# Fitting a minibinder to a TusA family sulfurtransferase

A proline-bearing loop runs into a helix lined with hydrophobic side chains and edged with charged ones. This is the surface that a 70-residue, three-helix minibinder covers on its target, a sulfurtransferase TusA family protein from Candidatus Bipolaricaulota.

Target sequence: MTRHHSSQKVLDLRGLKCPLTFVHLRLAFEEMNAGQLLRILIDDKLASVDVPKNAELEGHQVLSVKTLSDQLWEVCVRKAPFSDSPAS

Starting binder: QRSFRFSPRVMRELTRGAAAFIRRAKRTGDVDGAREILRRMVAEASPENREEVREFAEEVYEYAKRRYAR

Here is the predicted structure of the unmutated complex.
Amino acid sequence: MTRHHSSQKVLDLRGLKCPLTFVHLRLAFEEMNAGQLLRILIDDKLASVDVPKNAELEGHQVLSVKTLSDQLWEVCVRKAPFSDSPAS
Amino acid sequence: QRSFRFSPRVMRELTRGAAAFIRRAKRTGDVDGAREILRRMVAEASPENREEVREFAEEVYEYAKRRYAR
Repeated sequence: MTRHHSSQKVLDLRGLKCPLTFVHLRLAFEEMNAGQLLRILIDDKLASVDVPKNAELEGHQVLSVKTLSDQLWEVCVRKAPFSDSPAS
Repeated sequence: QRSFRFSPRVMRELTRGAAAFIRRAKRTGDVDGAREILRRMVAEASPENREEVREFAEEVYEYAKRRYAR
């Protein structure tokens, strides 16, 4: 019985290469709450390596990196609890 | 779309500047009006990186023109 955060935000980065992928990742996280999950879709092999690395450098938690099919990767990331609190 | 090689520190700075530009361009539809953000980003780049940063800024600008200009 799972309930308290069943919804996920999806960020589709297909067609993009780094660093534009990082730009959009940052924009997505800026509109998210701490602890929320982001499911990221990638079709560039270099981005599939560098996007999770960038998320970790920004302090977020990479939960999984999966190859879904040829030229399609999914990265799941949890937003860090303290990275975007403007009131702090 | 070109691949760029920047150090992690420079990448973070460029990502922040490009995100600010895209946020403004997306909100307003005035991509040319938002372009000052990119010009400042290039002007603040170190001399050894400035040409490559200018090329990155140009790619970001063209991306935004295609997607957000109204």

All structures and binding effects here are computed, not measured. Each mutant is built on and compared with the parent sequence, meaning the best design so far.

## Where helices 1 and 3 meet the target

When Q1E+F4I+M11F+R23Q is modeled, the complex is about as stable as before, and the swaps are not kept. In the binder's opening loop, Glu1 only grazes the target, as Gln1 does, and Ile4 loosens Phe4's hold on target Pro19. On helix 1, Phe11 keeps Met11's contacts with target Pro19 and Phe22 and adds Cys18 and Asn54. Binder Gln23 trades a salt bridge to target Glu30 for a hydrogen bond. Gains and losses may cancel.

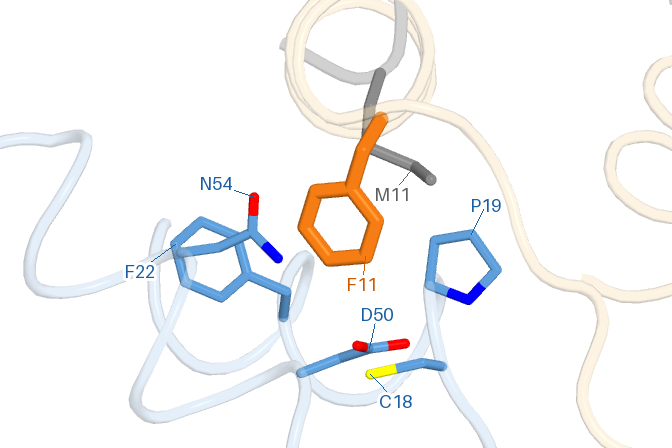
M11F beside target Cys18, Pro19, Phe22 and Asn54, with the old side chain in gray, the new one in orange and target residues in blue. The close-ups each come from a single predicted structure, whose polar contacts are dashed; the text counts only contacts that most of the models share.

With F56Q+Y68I, both on helix 3, predicted binding deteriorates relative to the parent sequence. Gln56 still meets target Pro19, but Ile68 loses Tyr68's faint contact with target His24, and the binder shifts position. A polar amide may be a poor substitute for an aromatic ring against proline, though neither swap is tested alone.

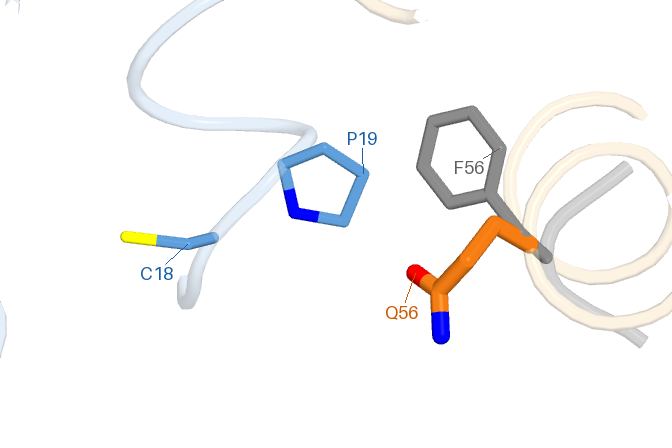
F56Q beside target Cys18 and Pro19.

Bearing A19E on helix 1, the binder is predicted to bind less strongly. Ala19 rests against target Arg26 and Leu27. Glu19 forms a salt bridge with that arginine but leaves the leucine, and binder Arg16 stops packing against the arginine. The new charge pair apparently does not repay the lost packing.

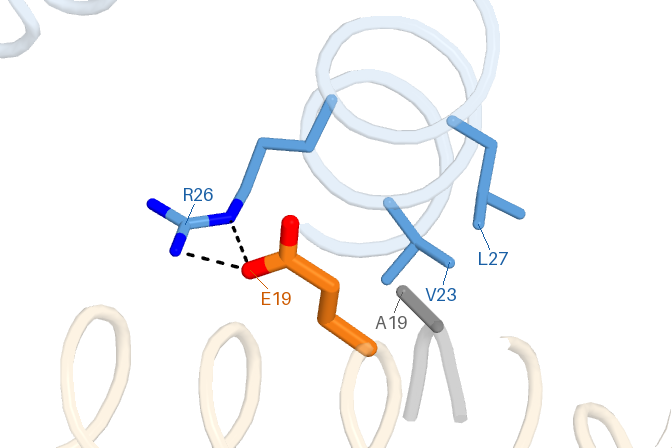
A19E with target Val23, Arg26 and Leu27.

Benchmarked against the parent sequence, Y63D ranks higher for predicted binding and is carried forward. On helix 3, Tyr63 lies against target Leu16, Leu20 and His24. The shorter Asp63 keeps the Leu20 contact and a hydrogen bond to His24, while binder Arg67 now settles against that histidine. Removing the ring may let this helix sit more comfortably.

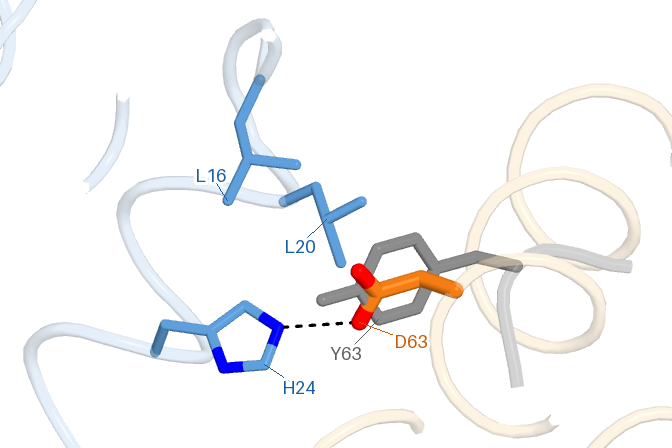
Y63D with target Leu16, Leu20 and His24.

## The hydrophobic strip from target Pro19 to Leu27

In the predictions, F56K appears to compromise binding severely. Binder Phe56 covers target Pro19 and Leu20, whereas Lys56 reaches only the proline, which also loses its contacts with binder Phe4 and Met11. As with glutamine, the likely problem is a polar side chain on a nonpolar patch.

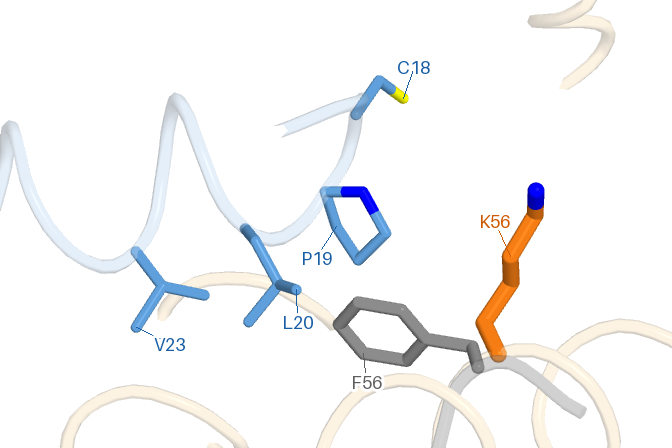
F56K with target Cys18, Pro19, Leu20 and Val23.

For A18L, the computed change in binding is a large decrease. Ala18, on helix 1, sits directly against target Val23. The mutant cannot be placed reliably on the target, so its contacts are unknown, but leucine may be too large for the gap.

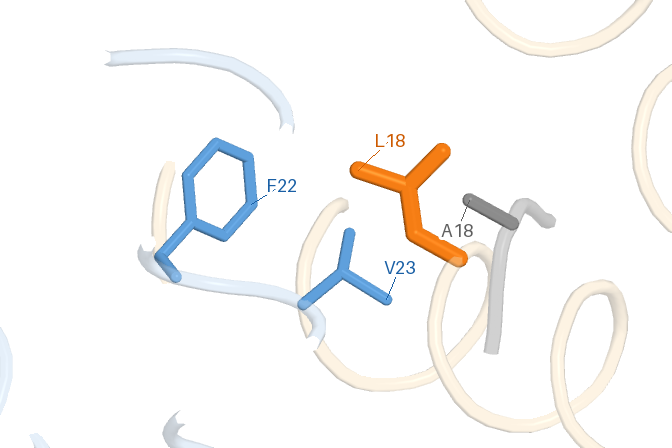
A18L near target Phe22 and Val23.

When E59K is modeled, the complex is destabilized. Glutamate and lysine at this helix 3 position both merely brush target Leu20, so the contacts do not explain the loss.

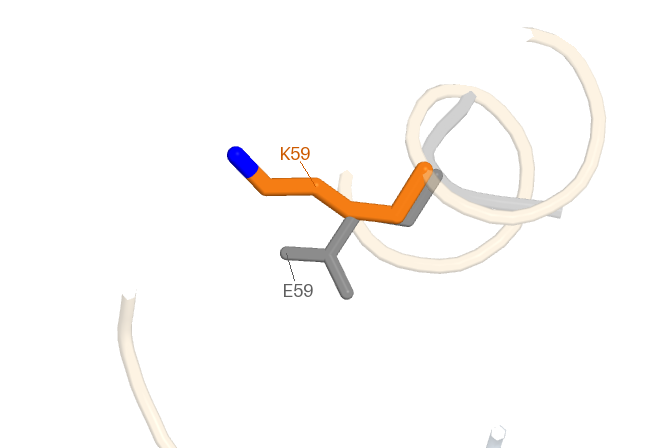
E59K, with no target residue close enough to be drawn.

Relative to the parent sequence, predicted binding deteriorates sharply with A19Q+V60L. Gln19 keeps alanine's contact with target Leu27, and on helix 3, Leu60 presses against target Leu20, which valine only grazes. Meanwhile, binder Met11 loses target Phe22. Extra bulk at either position could be disturbing the fit.

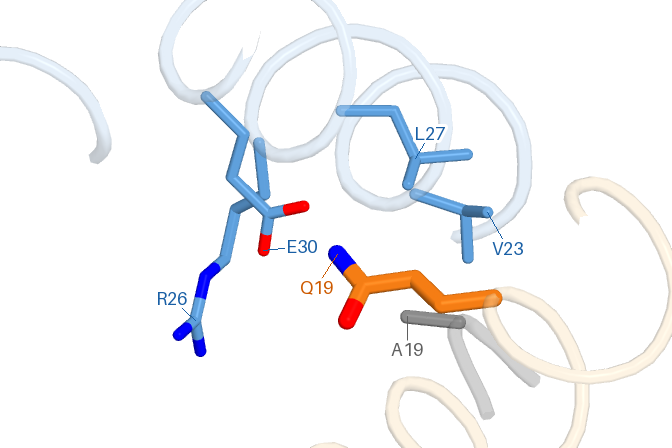
A19Q with target Val23, Arg26, Leu27 and Glu30.

Bearing A18I, the binder is expected to hold the target less strongly. Ile18 still touches target Val23, but binder Thr15 no longer does. The penalty is smaller than with leucine, yet it again suggests room for little more than a methyl group.

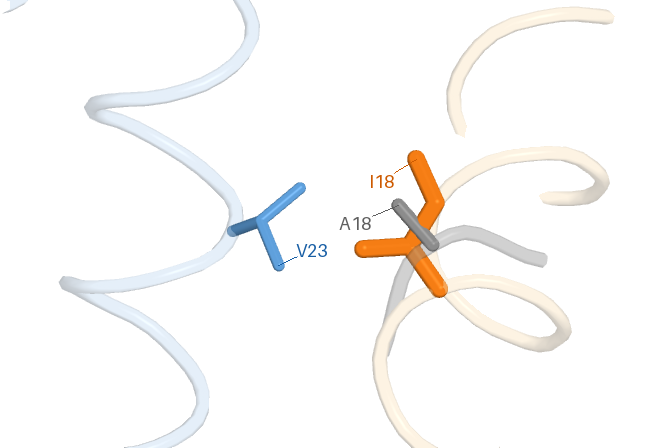
A18I beside target Val23.

Set against the parent sequence, M11W ranks far lower for predicted binding. Binder Trp11 touches target Pro19 and Phe22 just as methionine does, so the contacts offer no explanation. Phenylalanine is tolerated here alongside other swaps, which hints at trouble with tryptophan's size or shape rather than with rings in general.

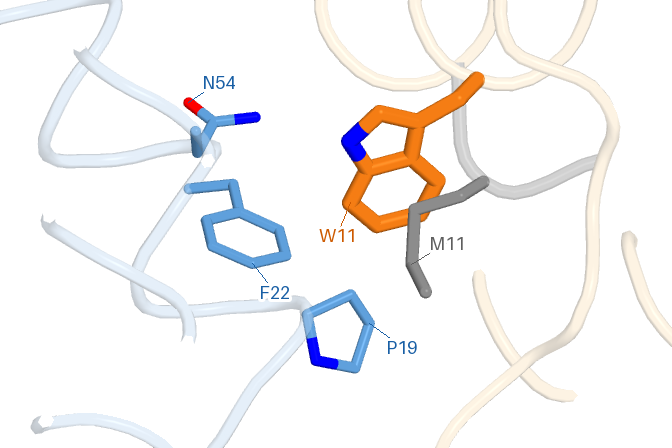
M11W with target Pro19, Phe22 and Asn54.

## The rim of the interface and beyond

Q1P+K26R appears to boost predicted binding, and both swaps join the parent sequence. In the opening loop, Pro1 lightly touches target Gly15 and Lys17, where Gln1 makes no lasting contact. On helix 1, binder Arg26 preserves lysine's salt bridge to target Glu31. A stiffer chain end or arginine's broader hydrogen-bonding group could help, but their contributions cannot be separated.

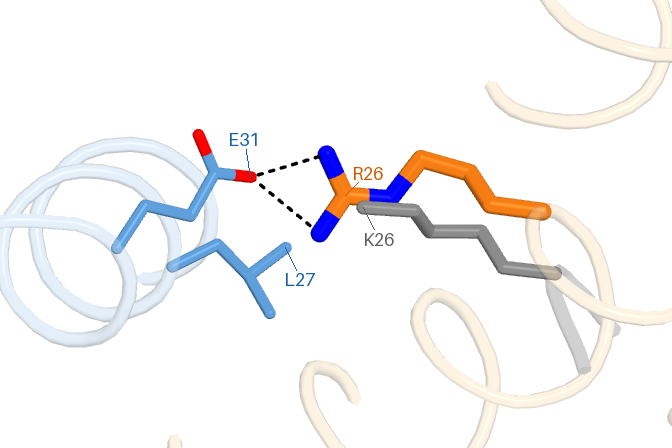
K26R with target Leu27 and Glu31.

The computed change in binding for N49D is essentially nil, and the parent sequence stands. Neither asparagine nor aspartate at this helix 3 position stays in contact with the target.

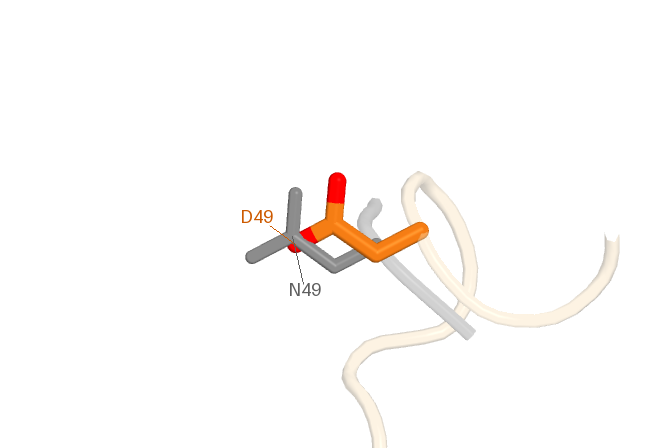
N49D, with no target residue near enough to appear.

## Around target Phe22, Val23 and Arg26

When L14V+T15I+E36R+N49D is modeled, the complex is stabilized, and this mutant becomes the parent sequence. Only position 15, on helix 1, steadily touches the target, meeting its Phe22, Val23 and Arg26 before and after. Isoleucine keeps threonine's branched shape but replaces the hydroxyl with hydrocarbon, which plausibly suits this largely nonpolar spot. Still, T15I is not tested alone, and binder Val14 or Arg36, on helix 2, could act indirectly.

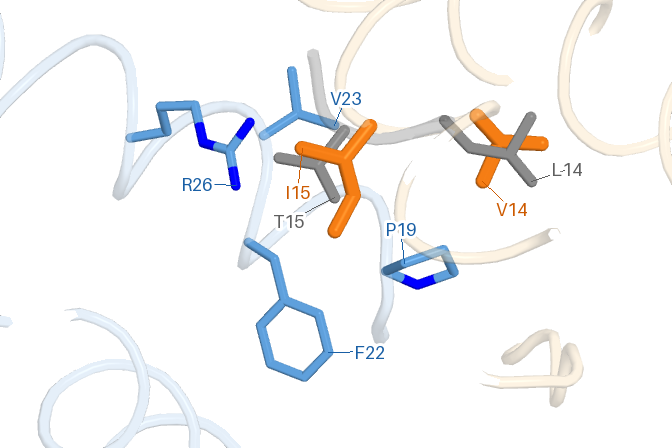
T15I+L14V with target Pro19, Phe22, Val23 and Arg26.

With S3E+A18L+A19Y+R23K, predicted binding falls far below that of the parent sequence. In the opening loop, Glu3 loses serine's contact with target Lys17. Binder Leu18 adds target Pro19, Tyr19 adds target Arg26 and a hydrogen bond to Glu30, and Lys23 keeps the salt bridge to that glutamate. However, binder Phe4 loses its backbone hydrogen bond to target Cys18, and binder Ile15 and Asp63 lose target Arg26 and Leu20, respectively. Given its effect alone, A18L is a likely contributor.

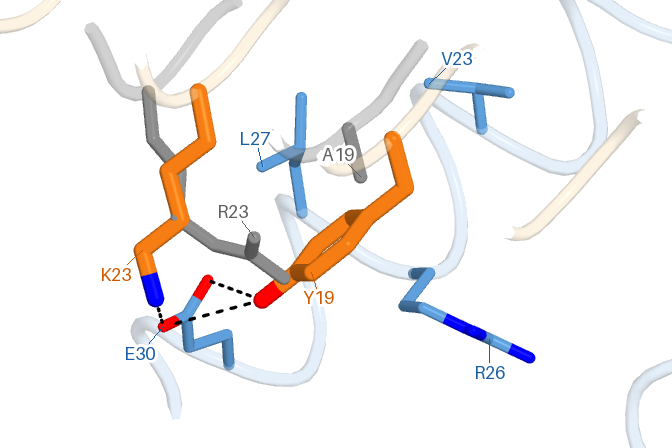
A19Y+R23K with target Val23, Arg26, Leu27 and Glu30.

Carrying A18Y+Y68N, the binder is predicted to bind much less strongly. Tyr18 takes alanine's place against target Val23, while Asn68 gives up a glancing contact with target His24. Crowding at position 18 would fit the earlier mutants, although Y68N may share the blame.

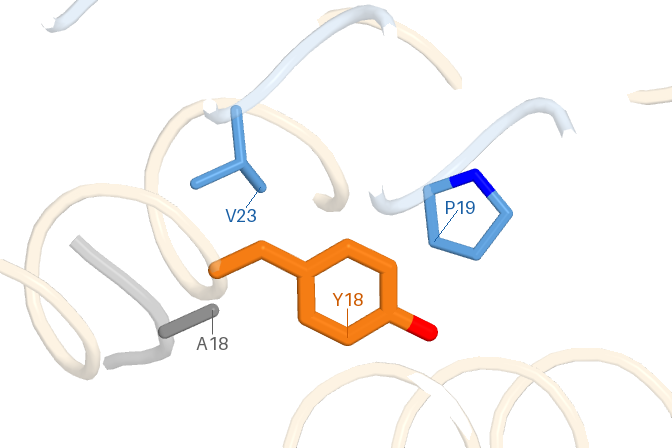
A18Y with target Pro19 and Val23.

Compared with the parent sequence, V10T+I15V+F56H+K65R ranks far lower for predicted binding. Binder positions 10 and 65, on helices 1 and 3, make no lasting contact either way. Val15 keeps isoleucine's partners with less hydrocarbon, and His56 holds target Pro19 but loses Leu20. That loss echoes F56K and suggests that a polar ring is a poor substitute, though the effects are mixed together.

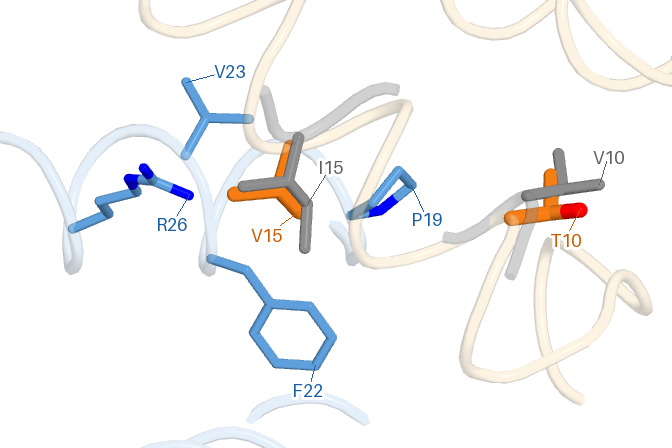
I15V+V10T with target Pro19, Phe22, Val23 and Arg26.

## The interface as a whole

The best design carries Q1P+L14V+T15I+K26R+E36R+N49D+Y63D. It ranks far above the start for predicted binding, and its interface is modeled with confidence.

Final binder: PRSFRFSPRVMREVIRGAAAFIRRARRTGDVDGARRILRRMVAEASPEDREEVREFAEEVYEDAKRRYAR

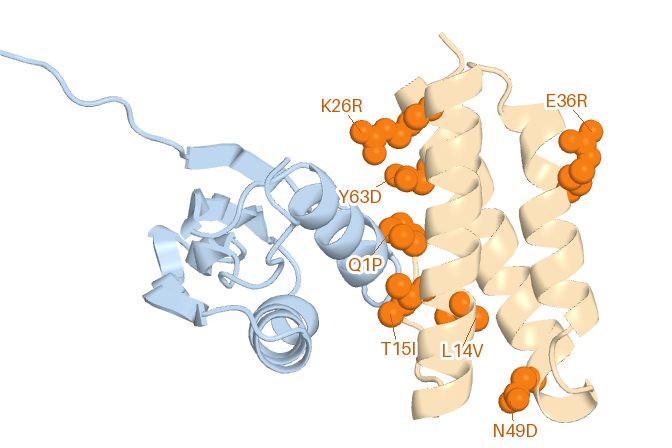
The final complex, with the target in pale blue, the binder in pale orange and side chains that differ from the start as orange spheres.

The predictions favor a close-fitting hydrophobic center. Binder Phe4, Phe6, Met11 and Phe56 gather around target Pro19, with Phe56 also covering Leu20 and the Phe4 backbone hydrogen bonding to target Cys18. Along helix 1, Ile15 spans target Phe22, Val23 and Arg26, Ala18 meets target Val23, and Ala19 and Ile22 meet target Leu27.

Around that center, they favor matching polar groups. Binder Arg5, Arg23 and Arg26 pair with target Asp50, Glu30 and Glu31, respectively. Aspartate is preferred to tyrosine at binder position 63, where it shares target His24 with binder Arg67.

The swaps to avoid, by these predictions, are larger side chains at binder position 18 and probably 19, tryptophan at 11, lysine at 59, and polar or charged replacements for Phe56. On this surface, an added contact seems to be worth little if it disturbs the packing around it.